# A nanobody against a phosphotyrosine protein phosphatase domain

The target is a phosphotyrosine protein phosphatase I domain-containing protein from an Acidobacteriota bacterium.

Target sequence: MKEILFLCQHGGAKSVIAASHFNRVAAERGLPFVATAAAAEDPYDTVPAPVADYLHREGTDVRELTPHHVAPEEIETAARIITIGCDLSGAHERWDDVPAASEDLEGSVVAIRRHVERLAEDLDGDR

Starting nanobody, numbered sequentially along the chain: DVQLQASGGGSVQAGGSLRLSCVASQNGVRIYERGWYRQVPGSQRERVALITDRRTDYAGSVEGRFTISRDNAKNSIYLQMNNLKPEDSAVYYCRALTVFEYWGQGTQVTVSS

This is the structural model for those sequences.
């Protein structure tokens, strides 16, 4: 599988939502891609409860998972690196129009889902 | 967190077989992909075999000789390695992808002529 790396500042909210949604879409459509999340800056100790609750309602349990700072190997192996409200030198794409999940979780989810759908359509056309 | 425990490495003569195992130590977390990678000192870690709900995938150098499998009840994956060659000697790592990436510790495979 080719890998998509989503980064946000702390690796526990926007990037986790994006990776979860992308993996569902990719599995449903049979796309040869899998996504992971990481922090571009200091990672949270856990996925914040509102985010974990949202993902649990969608069937993804992340409550026991610990965000981590992005590793150099993750950067080197990713086919696409996407930053969400954070910076990484060499990122392939930036999603700068996603509100902070701590301030507007619903708006964050809506924006991420639209970006993920567009990304999945682009990747489907690139096979 | 997902903790991965790899085992089953060892020494074998060329043409022999080994079976690697990797158990994940948690429940309820969706794992989208599991796999085996290997690394020789001084080289990058390379993909050996992957398994998802829908497919398996192999590096060309091992196709037909290696088989990845899983046992969901034991939360485990396996790598059956047949017709081993000296170039298969490496440290083998298991990996699991949830929304985060997890690695197990390596297990050494040594194939002698």
């Amino acid at each position: 599988m080719k890998e998509i790396l989503f980064l946000c500042q702390h690796g526990g909210a926007k990037s986790v939502i994006a990776a979860s949604h992308f993996n569902r879409v990719a599995a449903e459509r049979g796309l040869p891609f899998v996504a992971t999340a990481a922090a571009a800056e200091d990672p949270y100790d856990t996925v914040p409860a509102p985010v974990a609750d949202y993902l649990h309602r969608e069937g993804t349990d992340v409550r026991e998972l610990t965000p981590h700072h992005v590793a150099p190997e993750e950067i080197e192996t990713a086919a696409r690196i996407i930053t969400i409200g954070c910076d990484l030198s060499g990122a392939h794409e930036r999603w700068d129009d996603v509100p902070a999940a701590s301030e507007d979780l619903e708006g964050s989810v809506v924006a991420i889902r639209r970006h993920v759908e567009r990304l999945a359509e682009d990747l489907d056309g690139d096979r | 967190d997902v903790q991965l425990q790899a085992s089953g490495g060892g020494s074998v003569q060329a043409g022999g077989s080994l079976r690697l195992s990797c158990v994940a130590s948690q429940n309820g977390v969706r794992i989208y992909e599991r796999g085996w990678y290997r690394q020789v000192p001084g080289s990058q870690r390379e993909r050996v075999a992957l398994i998802t709900d829908r497919r398996t995938d192999y590096a060309g150098s091992v196709e037909g000789r290696f088989t990845i499998s899983r046992d969901n009840a034991k939360n485990s994956i396996y790598l059956q390695m047949n017709n081993l060659k000296p170039e298969d000697s490496a440290v083998y790592y298991c990996r699991a992808l949830t929304v985060f990436e997890y690695w197990g510790q390596g297990t050494q495979v040594t194939v002698s002529s």

All structures and binding effects described here are computed predictions, not experimental measurements.

## The three CDRs and the target's surface

The first variant, Arg55Val + Thr98Gln, alters two marginal contacts: Arg55 in CDR2 grazes the target's Met1 and Pro32, and Thr98 in CDR3 grazes its Asn23, Ala35, Thr36 and Leu65. The variant is expected to be a weaker binder than the starting design, which remains the incumbent. No reliable binding arrangement emerges, and neither change can be blamed individually.

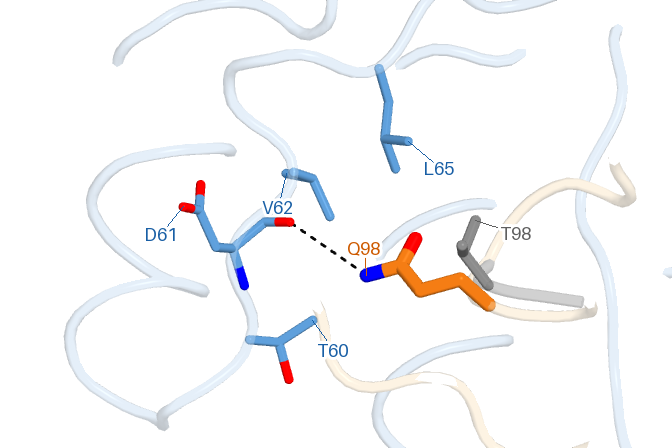
Thr98Gln near the target's Thr60, Asp61, Val62 and Leu65, with the old side chain gray, the new one orange and target residues blue. These views use one predicted model apiece and draw its polar contacts as dashes; the discussion ignores those that don't recur across predictions.

Tyr32Trp enlarges a CDR1 ring that rests on Asn23 in a target helix. A much stronger binder is expected, and this variant becomes the incumbent. Tryptophan reaches the target's Arg24 as well as Asn23, while the binder's Arg54 and Arg55 gain contacts with the target's Gly30 and Pro32. The broader ring probably covers more of the helix face.

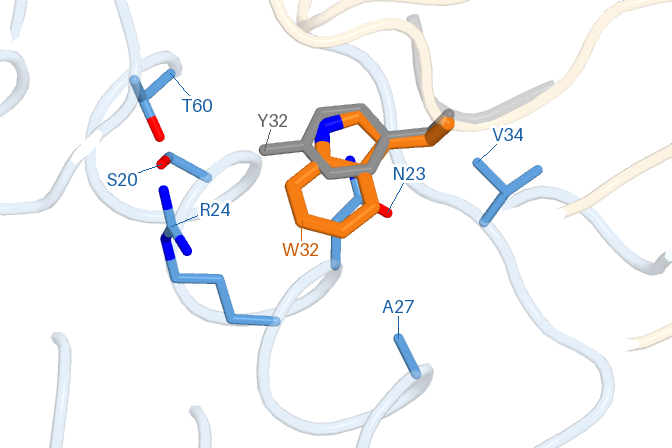
Tyr32Trp with the target's Ser20, Asn23, Arg24, Ala27 and Val34.

## The middle of CDR3 and its neighbors

Val99Ile adds one carbon to a CDR3 residue that lies against the target's Ala19 and Ser20 and forms a backbone hydrogen bond with its Ala37. The result is expected to be a much weaker binder and is set aside. Its placement on the target is uncertain, so no contact explains the loss.

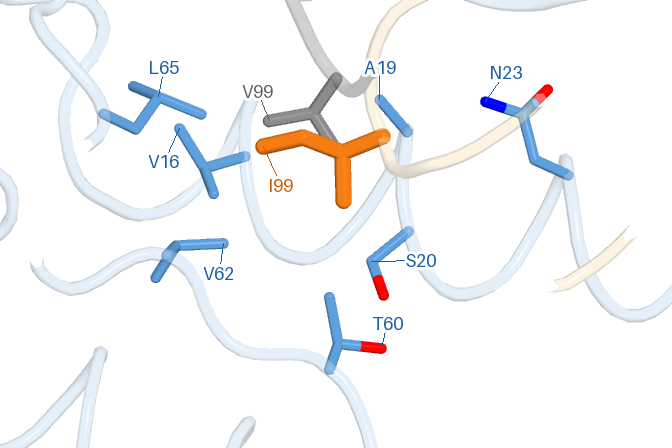
Val99Ile with the target's Val16, Ala19, Ser20, Val62 and Leu65.

Val99Ile + Glu101Lys pairs the same change with a charge reversal in CDR3, where Glu101 sits near the target's like-charged Glu3 and Glu74. This combination is expected to be a stronger binder, and both changes enter the incumbent. Lys101 forms salt bridges with the target's Glu3 and Glu73 and a hydrogen bond with its Thr77. Ile99 touches the target's Val16 and Ser20 and keeps the backbone bond. Since isoleucine alone fared poorly, turning repulsion into attraction is the likely source of the gain.

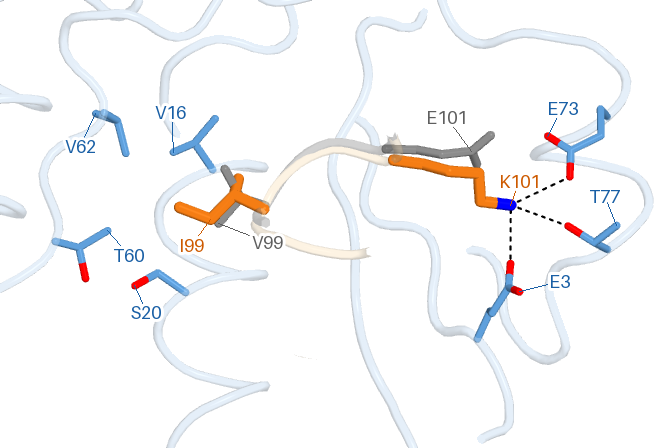
Val99Ile + Glu101Lys with the target's Glu3, Val16, Ser20, Glu73 and Thr77.

In Val29His + Phe100Ile, the outgoing CDR1 valine touches the target's Leu65, while the CDR3 phenylalanine nestles among its Val16, Ala37 and the loop from Leu65 to His68. The expectation is a far weaker binder, so the incumbent stays. His29 hydrogen-bonds to the backbone of the target's Asp61, but Ile100 retains only Leu65 and His68. Losing the ring is a plausible cause, although the two changes are not separated.

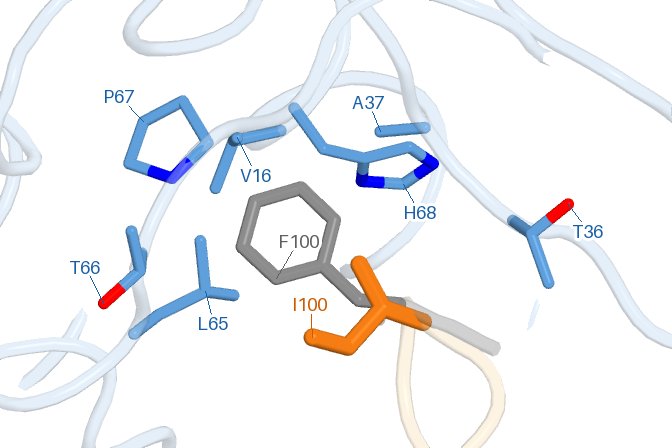
Phe100Ile with the target's Val16, Ala37 and Leu65 through His68.

Thr98Ser removes a methyl group from a residue that only brushes the target's Asn23, Ala35 and Thr36. Expected to be a stronger binder, this variant takes over as the incumbent. Serine makes the same faint contacts, which leave the gain unexplained. A smaller side chain may let CDR3 settle more comfortably.

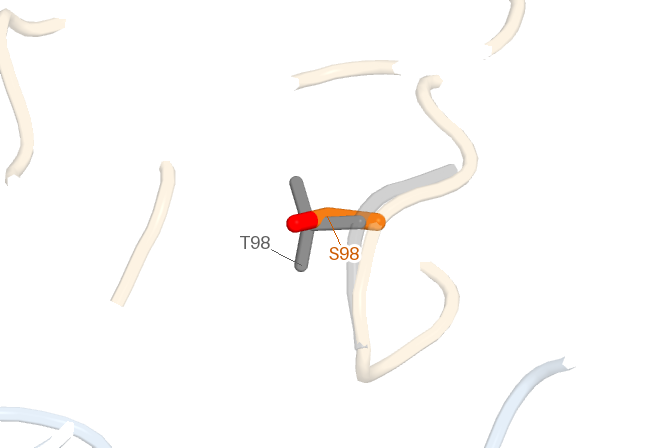
Thr98Ser, with no target residue close enough to be drawn.

Trp32Tyr + Tyr102Lys replaces the tryptophan, which now spans the target's Asn23, Arg24, Ala27 and Val34, and a CDR3 tyrosine that skims its Leu65. The pair is expected to give a weaker binder and is dropped. Tyr32 keeps only Asn23 and Val34, and Lys102 finds no lasting partner. This agrees with the earlier preference for tryptophan, though the lysine may contribute.

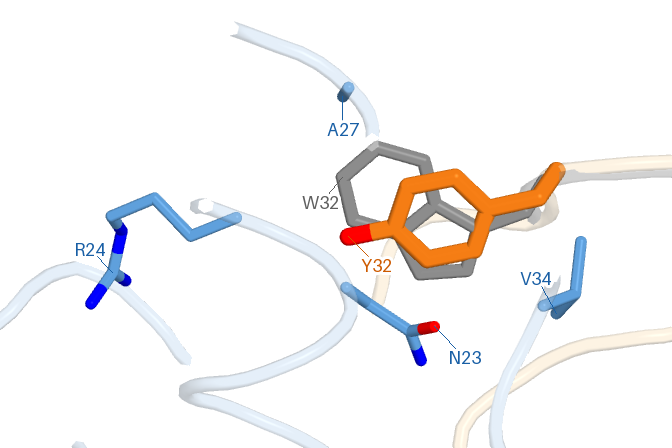
Trp32Tyr with the target's Asn23, Arg24, Ala27 and Val34.

Ser98Asp places a negative charge at the position lightly touching the target's Asn23, Ala35 and Thr36. It is expected to make a much weaker binder, and serine stays. Aspartate adds only a faint contact with the target's Leu65, while the binder's Asp1 and Val29 lose that leucine and Gly28 loses its backbone bond to the target's Asp61. A carboxylate may be costly to shelter here without a positive partner.

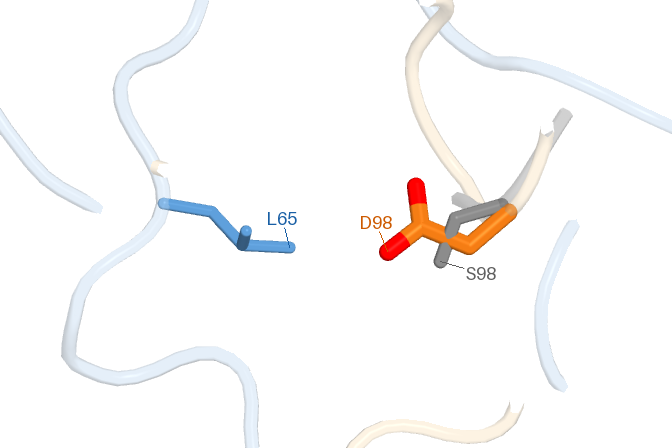
Ser98Asp beside the target's Leu65.

Phe100Gln puts a polar amide in place of the ring lying among the target's Val16, Ala37 and Leu65 through His68. A weaker binder is expected, leaving the incumbent in place. Glutamine hydrogen-bonds to the target's His68 and Thr66 backbone but no longer reaches Val16, Ala37 or Pro67. The new bonds apparently do not repay the lost nonpolar contact.

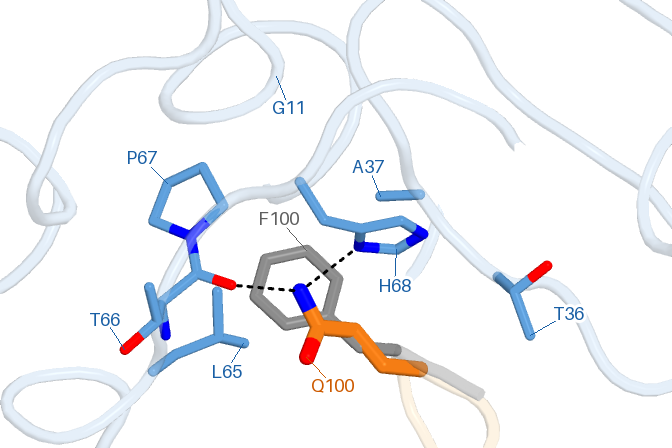
Phe100Gln with the target's Ala37 and Leu65 through His68.

## CDR3 along the target's strands and glutamates

Arg95Pro changes the residue at the base of CDR3 that forms a salt bridge with the target's Glu3. The variant is expected to be a far weaker binder and is not kept. Proline makes no stable target contact, and the binder's Lys101 loses its bridge to the target's Glu73. Both the missing charge and a distorted backbone could be responsible.

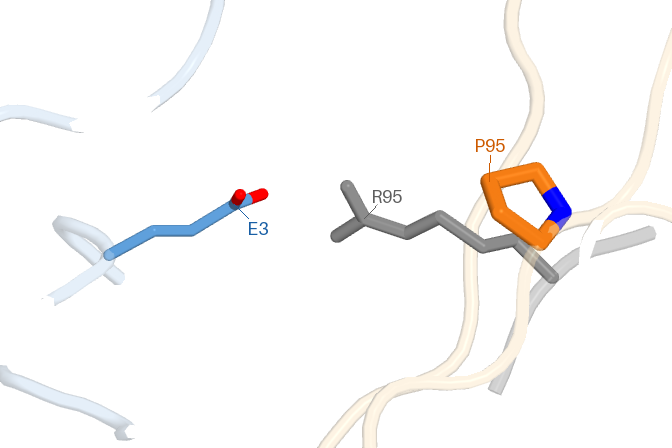
Arg95Pro beside the target's Glu3.

Lys101Pro replaces the lysine that engages the target's Glu3, Glu73 and Thr77. Here too a much weaker binder is expected, and lysine is retained. Proline merely leans on the target's Thr36, with all three polar interactions gone. This supports a need for positive charge, although proline also constrains the loop.

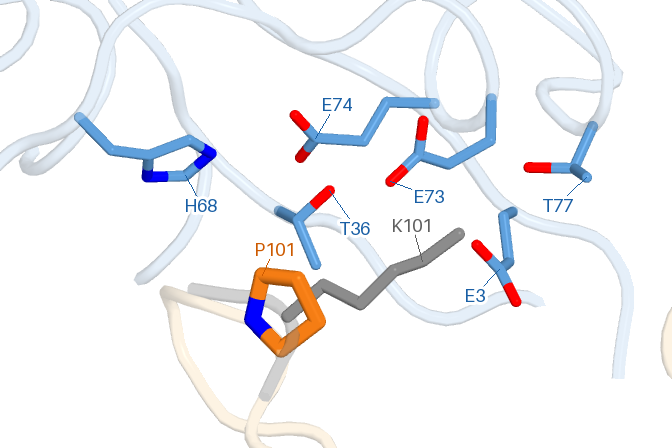
Lys101Pro with the target's Glu3, Thr36, Glu73, Glu74 and Thr77.

Ile99Val restores the original residue where isoleucine touches the target's Val16 and shares a backbone bond with its Ala37. The variant is expected to be a comparable binder, so the incumbent keeps isoleucine. Valine preserves both interactions and also touches the target's Ser20. Either residue suits this background, which further points to Lys101 as the source of the earlier paired gain.

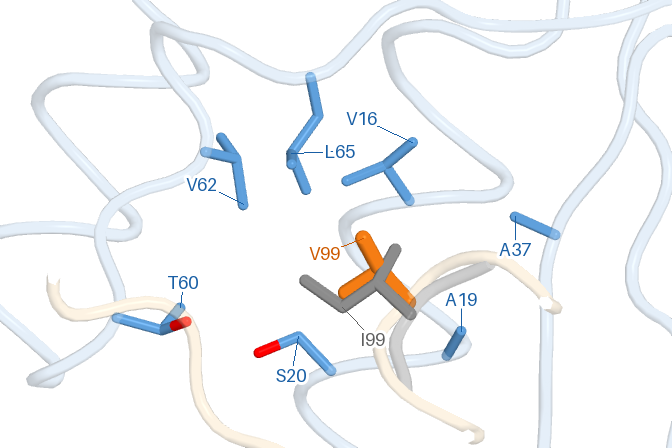
Ile99Val with the target's Val16, Ala19, Ser20 and Ala37.

## Around the target's loops and N-terminus

Gly28Arg + Arg54Asn alters two hydrogen-bonding residues: Gly28 in CDR1 pairs backbone to backbone with the target's Asp61, and Arg54 in CDR2 binds the backbone of its Ala27. Neither a stronger nor a weaker binder is expected, and the incumbent stands. Arg28 forms a salt bridge with Asp61, whereas Asn54 loses regular contact with the target. The effects may cancel, or both may be small.

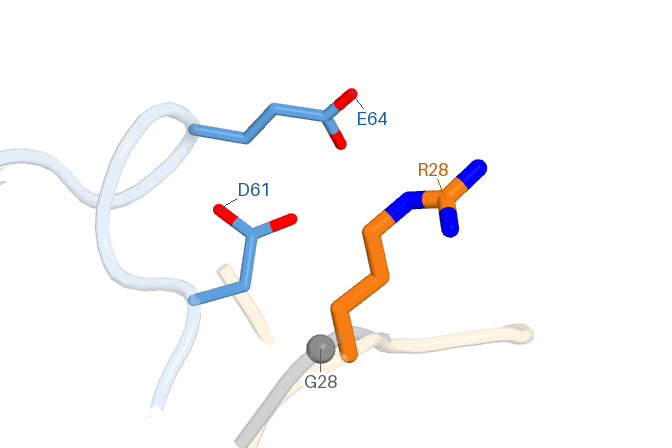
Gly28Arg with the target's Asp61 and Glu64.

Phe100Val shrinks the side chain that spans the target's Val16, Ala37 and Leu65 through His68. This variant is expected to be a much weaker binder and is discarded. Valine reaches only His68, and the binder's Asp1 loses its hydrogen bonds to the target's Thr66. Together with the isoleucine and glutamine variants, this suggests that the site needs the reach and flat surface of a ring, beyond simple hydrophobicity.

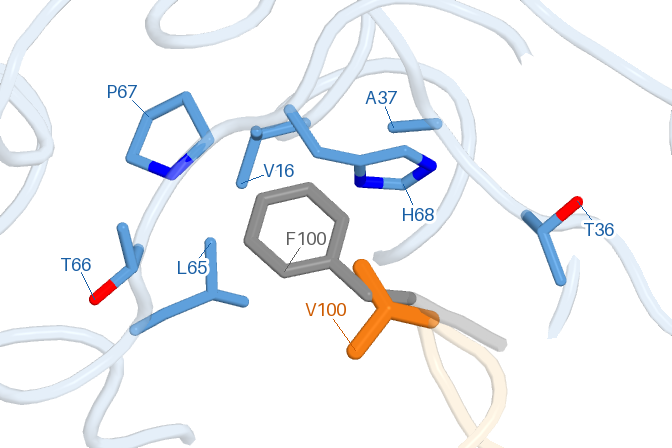
Phe100Val with the target's Val16, Ala37 and Leu65 through His68.

Leu97Ala trims a CDR3 residue lying across the target's strand residues Glu3, Val34 and Thr36. The expected result is a weaker binder, so leucine remains. Alanine hardly reaches Val34 and Thr36, and the binder's Trp32 also loses Val34. Leucine probably fills space over the strands that a methyl group leaves empty.

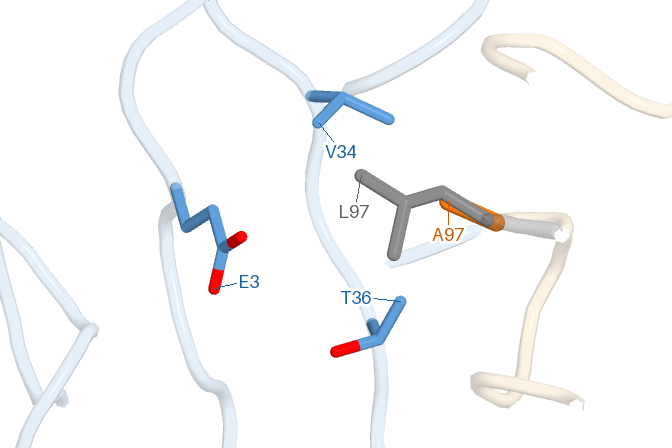
Leu97Ala with the target's Glu3, Val34 and Thr36.

Gly28Asn adds a side chain to the glycine whose backbone bonds to the target's Asp61. An equivalent binder is expected, and glycine is kept. Asparagine rests against Asp61 and makes a different hydrogen bond to it, apparently an even exchange.

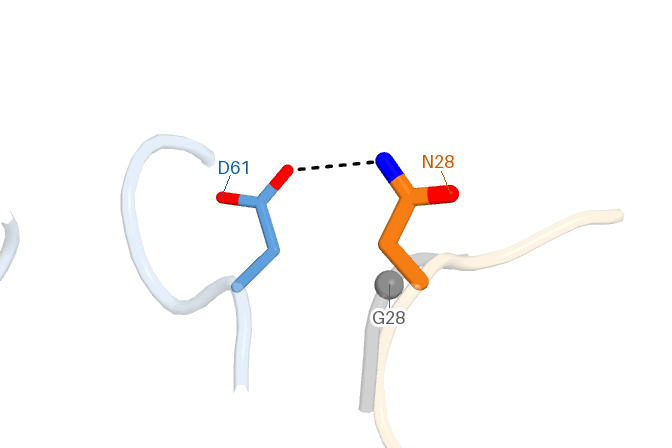
Gly28Asn beside the target's Asp61.

Glu33Leu makes a nonpolar residue of the CDR1 glutamate that touches the target's Met1 and hydrogen-bonds to its backbone. The variant is expected to be a far weaker binder and is not adopted. No dependable arrangement of the complex is found. Leucine's inability to make that hydrogen bond is a possible cause.

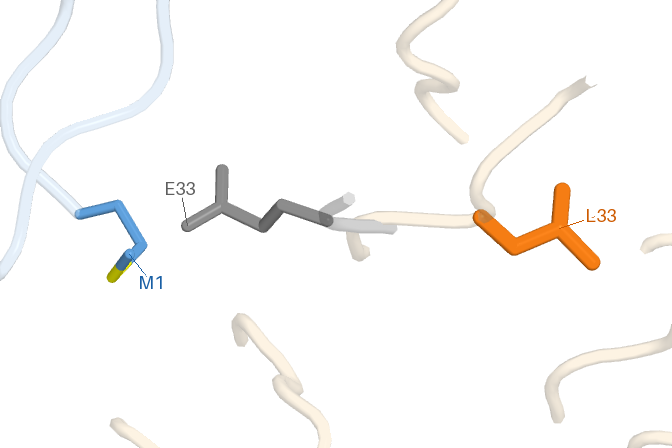
Glu33Leu, laid onto the incumbent's pose, beside the target's Met1.

## The interface as a whole

The best design carries Tyr32Trp + Thr98Ser + Val99Ile + Glu101Lys. It is expected to be a much stronger binder than the starting nanobody, and its interface is predicted with confidence.

Final sequence: DVQLQASGGGSVQAGGSLRLSCVASQNGVRIWERGWYRQVPGSQRERVALITDRRTDYAGSVEGRFTISRDNAKNSIYLQMNNLKPEDSAVYYCRALSIFKYWGQGTQVTVSS

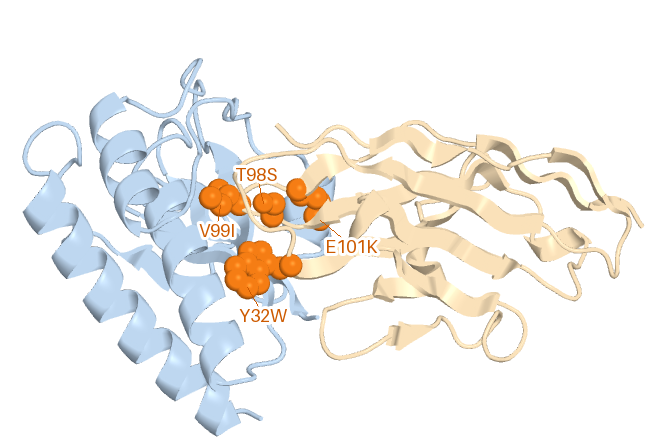
The final complex, with the target pale blue, the binder pale orange and the side chains that differ from the start as orange spheres.

The predictions favor large aromatic side chains at two binder positions: Trp32 over the target's helix at Asn23, Arg24 and Ala27, and Phe100 between its Val16, Ala37 and the Leu65 to His68 loop. They favor positive charge at Arg95 and Lys101, facing the target's Glu3 and Glu73. Leu97 supplies nonpolar bulk over the strands, and Glu33 a polar link to the target's Met1. Position 98 does best with a small, neutral serine. With Lys101 present, position 99 accepts valine or isoleucine, both bonding through the backbone to the target's Ala37, and position 28 appears tolerant.

The predictions disfavor negative charge at binder positions 98 and 101, proline at 95 or 101, smaller side chains at 32, 97 and 100, and leucine at 33.